Target, a bacterial spore germination immunoglobulin-like domain-containing protein from an Acidobacteriota bacterium (possibly a single domain of it): MALSLGACGGSSTTSPSSTTSPSPSNPPTITNTPSAAPVTVSPDPNYEWSTTFTVTMTESAGVPVTIRSISATLQQAAGGIIVTPPTGLSEVYRYEVKSPSNRLPANGTLTIGFTFLYTLPQPGDEALVTVTLNCYDDSGNPYPQTVQVKVV

Starting design, a 68-residue minibinder: MDIEGVRLRLRELPSAGDPPEEVTLTARVPFDQIEAIQDLFEENGYFVVEFMVAGGKPWRVEFHLVRA

Co-folded model of the target and the binder:
């Protein structure tokens, strides 16, 4: 039947195979776009550096997802890796996440805001933020997203 | 409060009458459990509209929640 599925594909490619109802197992197509690449830093009175950016998620397969959780880490991009807490230093960064919704609609968008405040051990070092978005479709299938954002 | 304290607090909200539409909670969260505490909020009908992570071991996190 797999080759019959191939025959279904072969013979039915001229048929409207797009009329096949989407199944709960059809994956969403998610694209994650940072507001800049790279994002830039500003001075911070309490930490050395501040950066603010957004990630816009876009779904394009007609499959909505729910973002169950968001996390982010910051590390040094050049000259080494900042060890994230708990390295024995106090936090070398803090961050804030703002999202207007936990839902990325079918064929829709969601824009999530991030702010990092941080100090690097080496002056002039660049940073790398890694954002994780744990998304699930309505059937409970996971579609984790990882977005890396360079900060200069 | 720790994650178990958050669980207890969320259980108490419906018992105090109509659950509030907006809640602010501050918790001490091990850095590897920031995702798990968000799942806990969702399981209890709250969406995290904003959270701020700061400071110490464990992290001090302020969550701003709205009813889903």
């Amino acid at each position: 039947m797999a080759l019959s599925l191939g025959a279904c594909g072969g013979s039915s490619t001229t048929s409207p195979s797009s009329t096949t109802s989407p199944s709960p197992s059809n994956p969403p197509t998610i694209t994650n776009t940072p507001s800049a690449a790279p994002v830039t830093v500003s001075p911070d009175p309490n930490y050395e550096w501040s950066t603010t950016f957004t990630v816009t998620m876009t779904e394009s397969a007609g499959v909505p997802v729910t973002i169950r959780s968001i996390s982010a880490t910051l590390q040094q991009a050049a000259g080494g890796i900042i060890v994230t807490p708990p390295t024995g230093l106090s936090e070398v960064y803090r961050y804030e996440v703002k999202s207007p919704s936990n839902r990325l609609p079918a064929n829709g968008t969601l824009t999530i805001g991030f702010t990092f405040l941080y100090t690097l051990p080496q002056p002039g070092d660049e940073a790398l933020v890694t954002v994780t978005l744990n998304c699930y479709d309505d059937s409970g299938n996971p579609y984790p997203q990882t977005v890396q954002v360079k900060v200069v | 409060m720790d994650i178990e304290g958050v669980r207890l607090r969320l259980r108490e909200l419906p018992s105090a009458g109509d659950p509030p539409e907006e809640v602010t909670l501050t918790a001490r969260v091990p850095f590897d459990q920031i995702e798990a505490i968000q799942d806990l909020f969702e399981e209890n009908g709250y969406f995290v509209v904003e959270f701020m992570v700061a400071g110490g071991k464990p992290w001090r996190v302020e969550f701003h929640l709205v009813r889903a």

The site lay mostly on the target's strands, around R68 to T73 and Y93 to S99, with nearby loops. The binder's second helix faced the first stretch, and its second strand paired with the other through backbone hydrogen bonds. All structures and outcomes here are a model's predictions, unconfirmed by measurement.

The first mutant carried E50R, on the binder's second strand. E50 had rested against target K98 and E96, close to the latter's like charge. The mutant ranked better and became the current lead. R50 kept both contacts and formed a salt bridge with E96, so turning repulsion into attraction probably explained the gain.

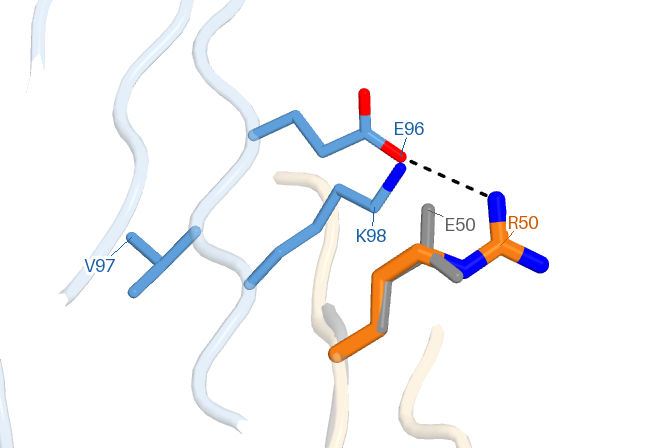
E50R beside target E96, V97 and K98, with the old side chain gray, the new one orange and target residues blue. Here and below, any dashes link polar atoms that lie close in one sampled model; the text counts only contacts that most of the models share.

E35Q altered a helix residue that lay against target S69 and S71 and hydrogen-bonded to S71 and N134. It was expected to be a much weaker binder. Q35 made only a hydrogen bond to S69. A carboxylate accepts hydrogen bonds at both oxygens, and the amide apparently could not fill that role.

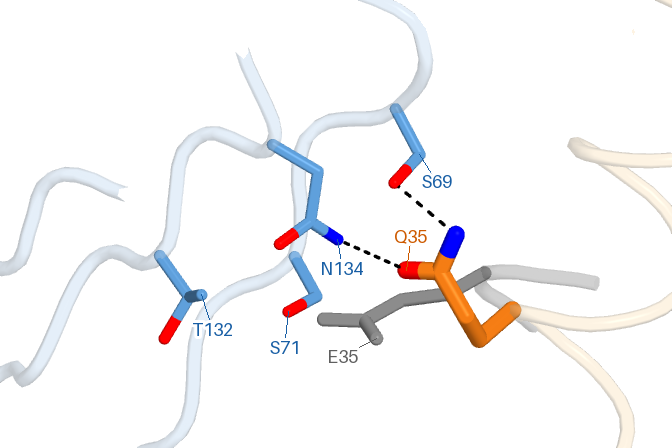
E35Q with target S69, S71, T132 and N134.

On the binder's third strand, W59Y replaced a tryptophan that touched target Y93. This mutant ranked better and took over as the current lead, with R50 retained. Y59 had no lasting target contact, while binder M52 shifted from target E96 to R94. The contacts did not clearly explain the improvement.

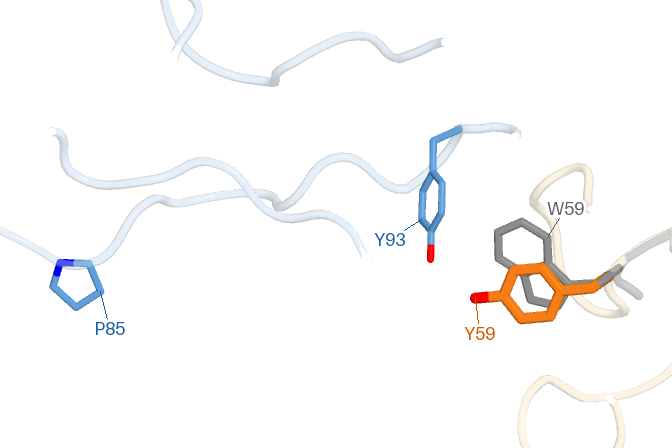
W59Y with target P85 and Y93.

F51M and V53T came together on the pairing strand. F51 had nestled among target I70, Y95 and V97, and V53 against Y95; their backbones bonded to V97 and Y95, respectively. The pair ranked far worse. T53 added hydrogen bonds involving R94 and Y95, but M51 reached only V97. Thinner hydrophobic packing may have been the cost, though neither substitution was isolated.

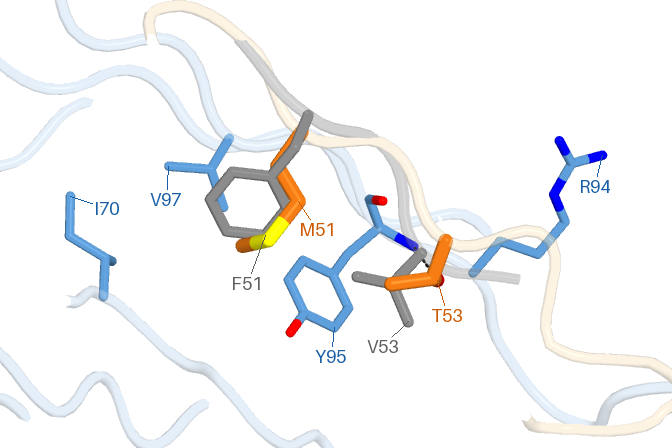
F51M and V53T with target I70, R94, Y95 and V97.

G55K changed a loop glycine whose backbone bonded to that of target Y93. The prediction was for a much weaker binder. K55 kept the bond and also leaned on Y93, while binder R50 came near the like charge of target K98. These small shifts did not readily account for so large a drop.

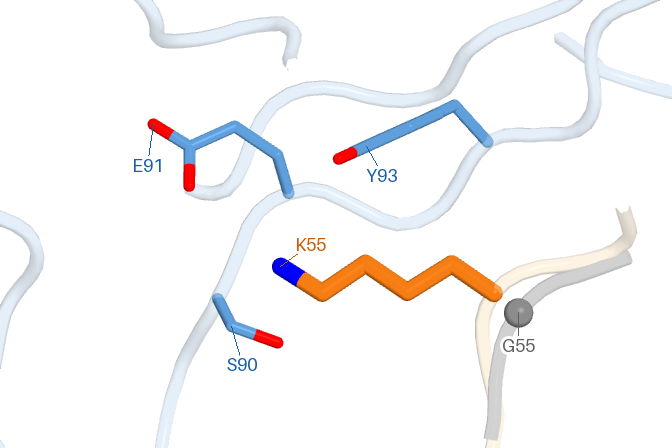
G55K with target S90, E91 and Y93.

The next mutant combined F47E and V53A. F47 had covered the target's loop at P100, S101 and N102, and V53 had paired with Y95. It ranked far worse. The binder adopted a different pose, with E47 making no stable contact and A53 bonding to the backbone of target V97. Losing hydrophobic bulk at both ends of the strand may have let it slip.

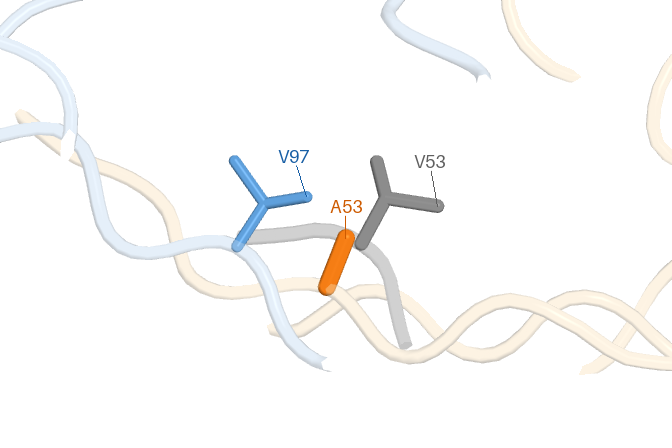
V53A with target V97, the old binder laid onto the new pose.

E35D shortened the glutamate that bonded to target S71 and N134. This mutant was expected to bind much more weakly, and the model could not place it with confidence. Aspartate keeps the charge but is a carbon shorter, suggesting that reach mattered as well.

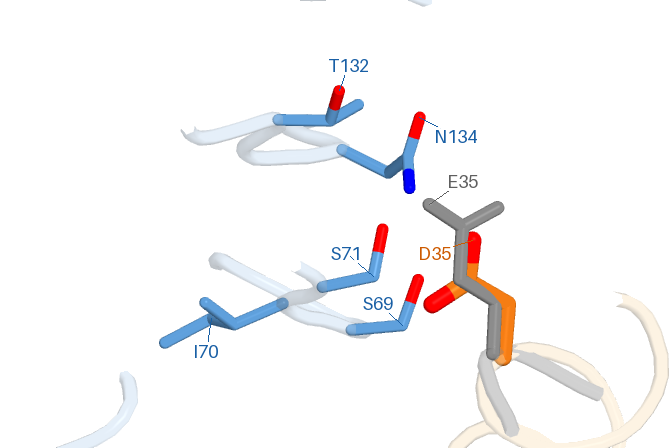
E35D laid onto the earlier design's pose, with target S69, I70, S71, T132 and N134.

R50P replaced the strand arginine, which in the current lead lay against target K98. It ranked far worse, and no reliable pose emerged. Proline lacks a backbone NH and fits poorly within a sheet, so it probably distorted the strand where binder V49 and F51 bonded to the target.

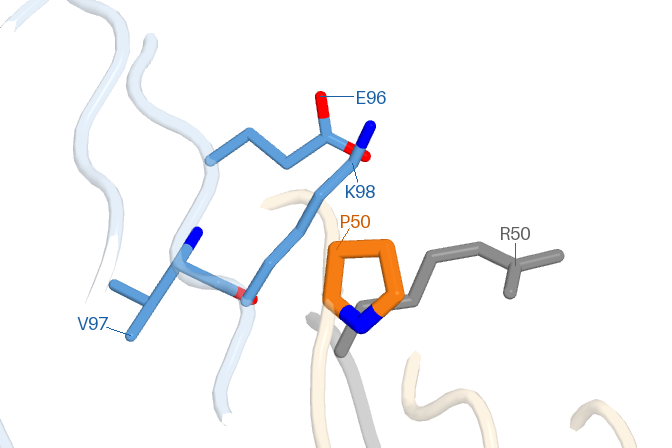
R50P laid onto the earlier design's pose, with target E96, V97 and K98.

V53T was then paired with G56A. V53 had sat against target Y95, while loop residue G56 had no regular contact. The mutant ranked worse. T53 again added hydrogen bonds involving R94 and Y95, and A56 made no steady contact, but binder Q38 and F51 both lost touch with target I70. The extra polar bonds may not have repaid that loss, though either substitution could have been responsible.

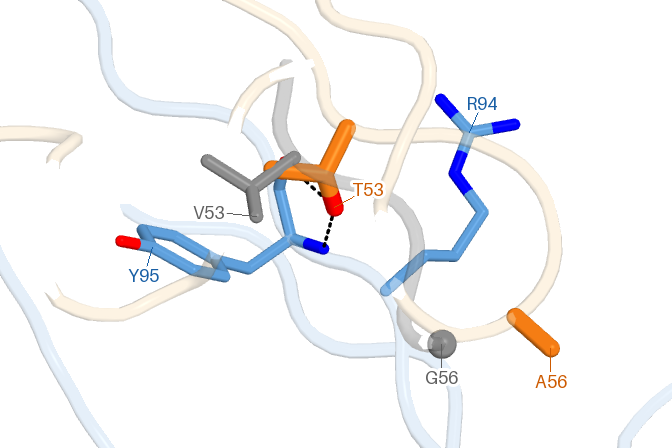
V53T and G56A with target R94 and Y95.

E35K and E43Q removed two acids from the helix: E35, bonded to target S71 and N134, and E43, salt-bridged to target R68. A much weaker binder was predicted, with no dependable pose. The earlier results at position 35 made the lysine a plausible cause, but E43Q may have contributed.

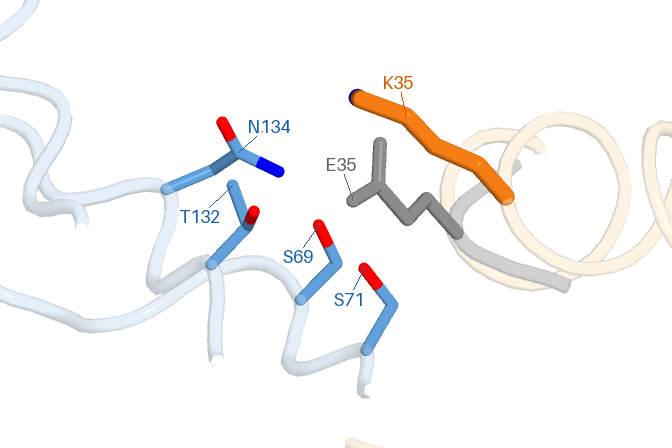
E35K with target S69, S71, T132 and N134.

Another mutant joined F51Q with A54E. F51 had filled the patch formed by target I70, Y95 and V97, whereas A54 only grazed Y93 and R94. It ranked far worse. Q51 bonded to the I70 backbone and E54 met R94, but the side-chain contacts with I70 and Y95 disappeared, as did the helix's links from E35 to target S71 and from D39 to target R68. A polar amide probably suited this hydrophobic patch poorly, although its effect could not be separated from that of A54E.

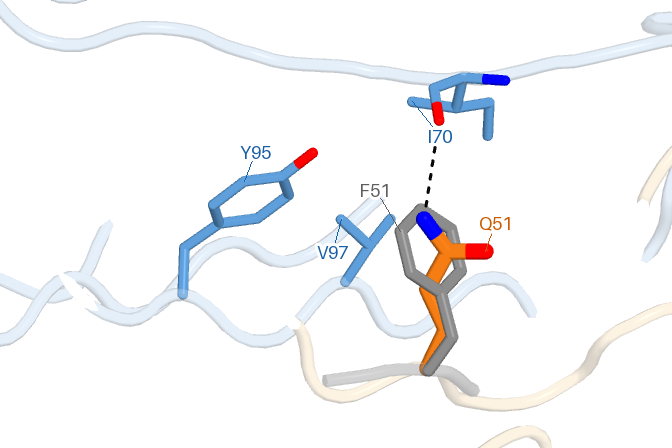
F51Q with target I70, Y95 and V97.

M52E put an acid in place of a strand methionine that lay along target R94. The mutant was expected to be a far weaker binder, and its placement was uncertain. Although R94 offered an opposite charge, target E96 was also close and may have repelled the glutamate.

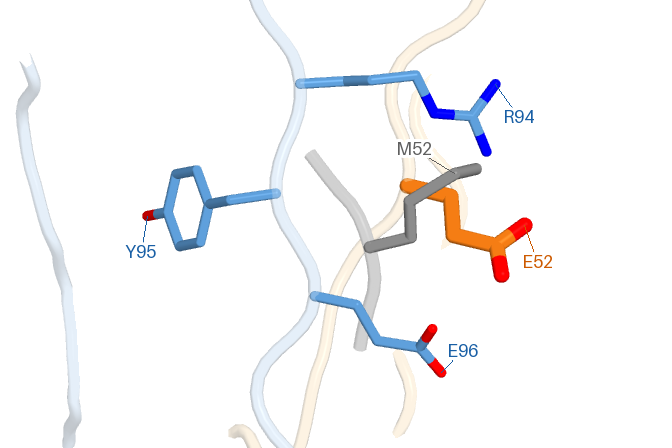
M52E with target R94, Y95 and E96.

F31Y and F51I changed two phenylalanines, one on the helix against target T73 and one on the strand against I70, Y95 and V97. Together they ranked far worse. Y31 kept T73 and added a hydrogen bond to the backbone of target A72, but I51 touched only V97, and binder D39 and E43 lost their salt bridges to target R68. Isoleucine may have been too short to span the patch, though F31Y could share the blame.

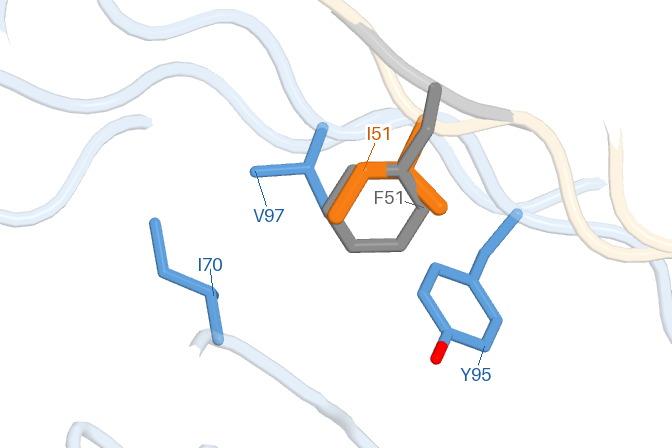
F51I with target I70, Y95 and V97.

E42K reversed the charge of a helix residue that touched target R68 and hydrogen-bonded to N102. Predicted binding was much weaker. K42 contacted target T66 instead, and the salt bridge from binder E43 to R68 was lost. A positive charge beside that arginine was probably unfavorable.

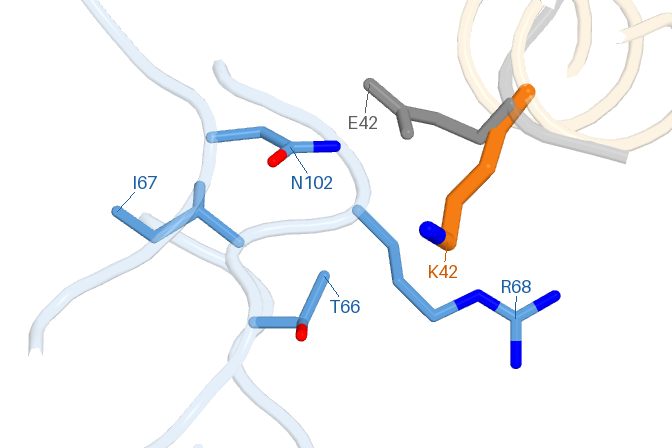
E42K with target T66, I67, R68 and N102.

F51R exchanged the ring lying among target I70, Y95 and V97 for an arginine. It ranked far worse, and the model settled on no convincing pose. Burying a charge among those hydrophobic side chains was likely costly.

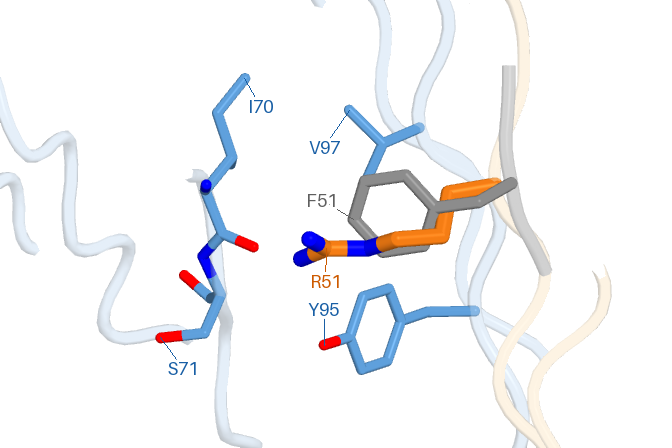
F51R laid onto the earlier design's pose, with target I70, S71, Y95 and V97.

D39F replaced a helix aspartate that formed a salt bridge with target R68. The mutant ranked about the same and was not carried forward. F39 lay against target R68, S69 and Y136, while binder E42 gained a salt bridge to R68 and gave up its bond to N102. These gains and losses may have roughly cancelled.

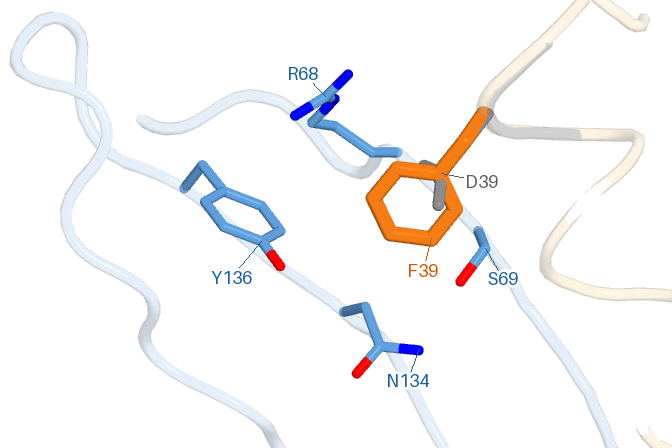
D39F with target R68, S69, N134 and Y136.

D39E was combined with G55K, changing the aspartate bridged to target R68 and the glycine bonded to the backbone of target Y93. This mutant was expected to be a stronger binder and became the current lead. E39 lay against R68 and S69 and hydrogen-bonded to S69, while K55 again rested on Y93. Since G55K alone had ranked far worse, the longer reach of E39 probably made the difference, although D39E was never tried by itself.

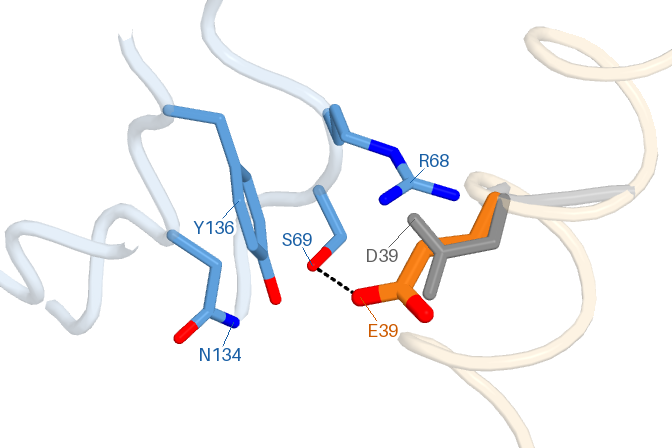
D39E with target R68, S69, N134 and Y136.

F51L put leucine in place of the ring contacting target I70, Y95 and V97. It ranked worse than the current lead. L51 kept its backbone bond and contact with V97 but missed I70 and Y95, and binder E39 lost its hold on target S69. Hydrophobicity alone seemed insufficient without the ring's breadth.

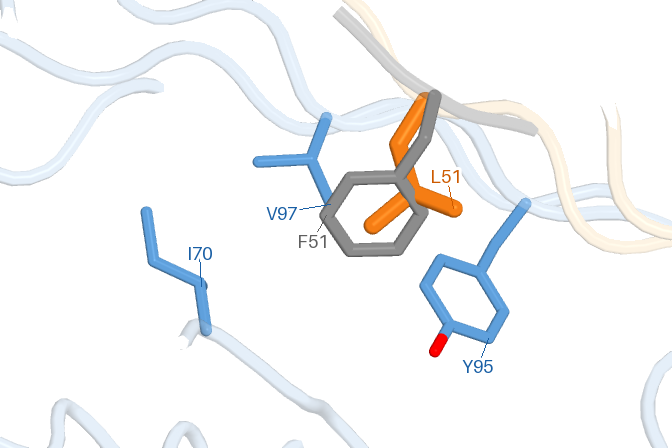
F51L with target I70, Y95 and V97.

The best design carried D39E, E50R, G55K and W59Y. It ranked far better than the start and had a confidently predicted interface.

Its sequence: MDIEGVRLRLRELPSAGDPPEEVTLTARVPFDQIEAIQELFEENGYFVVRFMVAKGKPYRVEFHLVRA

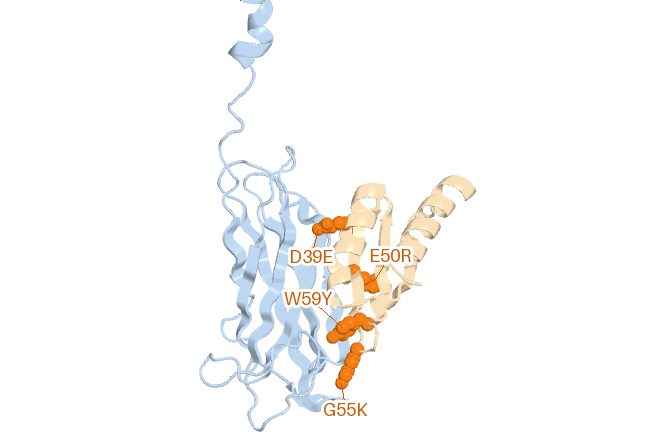
The whole final complex, with the target pale blue, the binder pale orange and side chains that differ from the start as orange spheres.

For this target, the predictions favored a binder strand whose backbone at V49, F51, V53 and K55 paired with target S99, V97, Y95 and Y93. Position 51 did best with phenylalanine spanning target I70, Y95 and V97; every mutant with a smaller, polar or charged residue there ranked worse. Arginine suited position 50 beside target E96, and methionine suited 52. F47 and V53 were best retained, though they were changed only in pairs of substitutions. Y59 was preferred to tryptophan for unclear reasons, and K55 was favored only alongside E39.

On the helix, the predictions favored glutamate at 35 for target S71 and N134, and glutamates at 39, 42 and 43 around target R68, with 39 also tolerating phenylalanine. They argued against shortening or neutralizing E35, a positive charge at 42, an acid at 50 or 52, and proline in the pairing strand.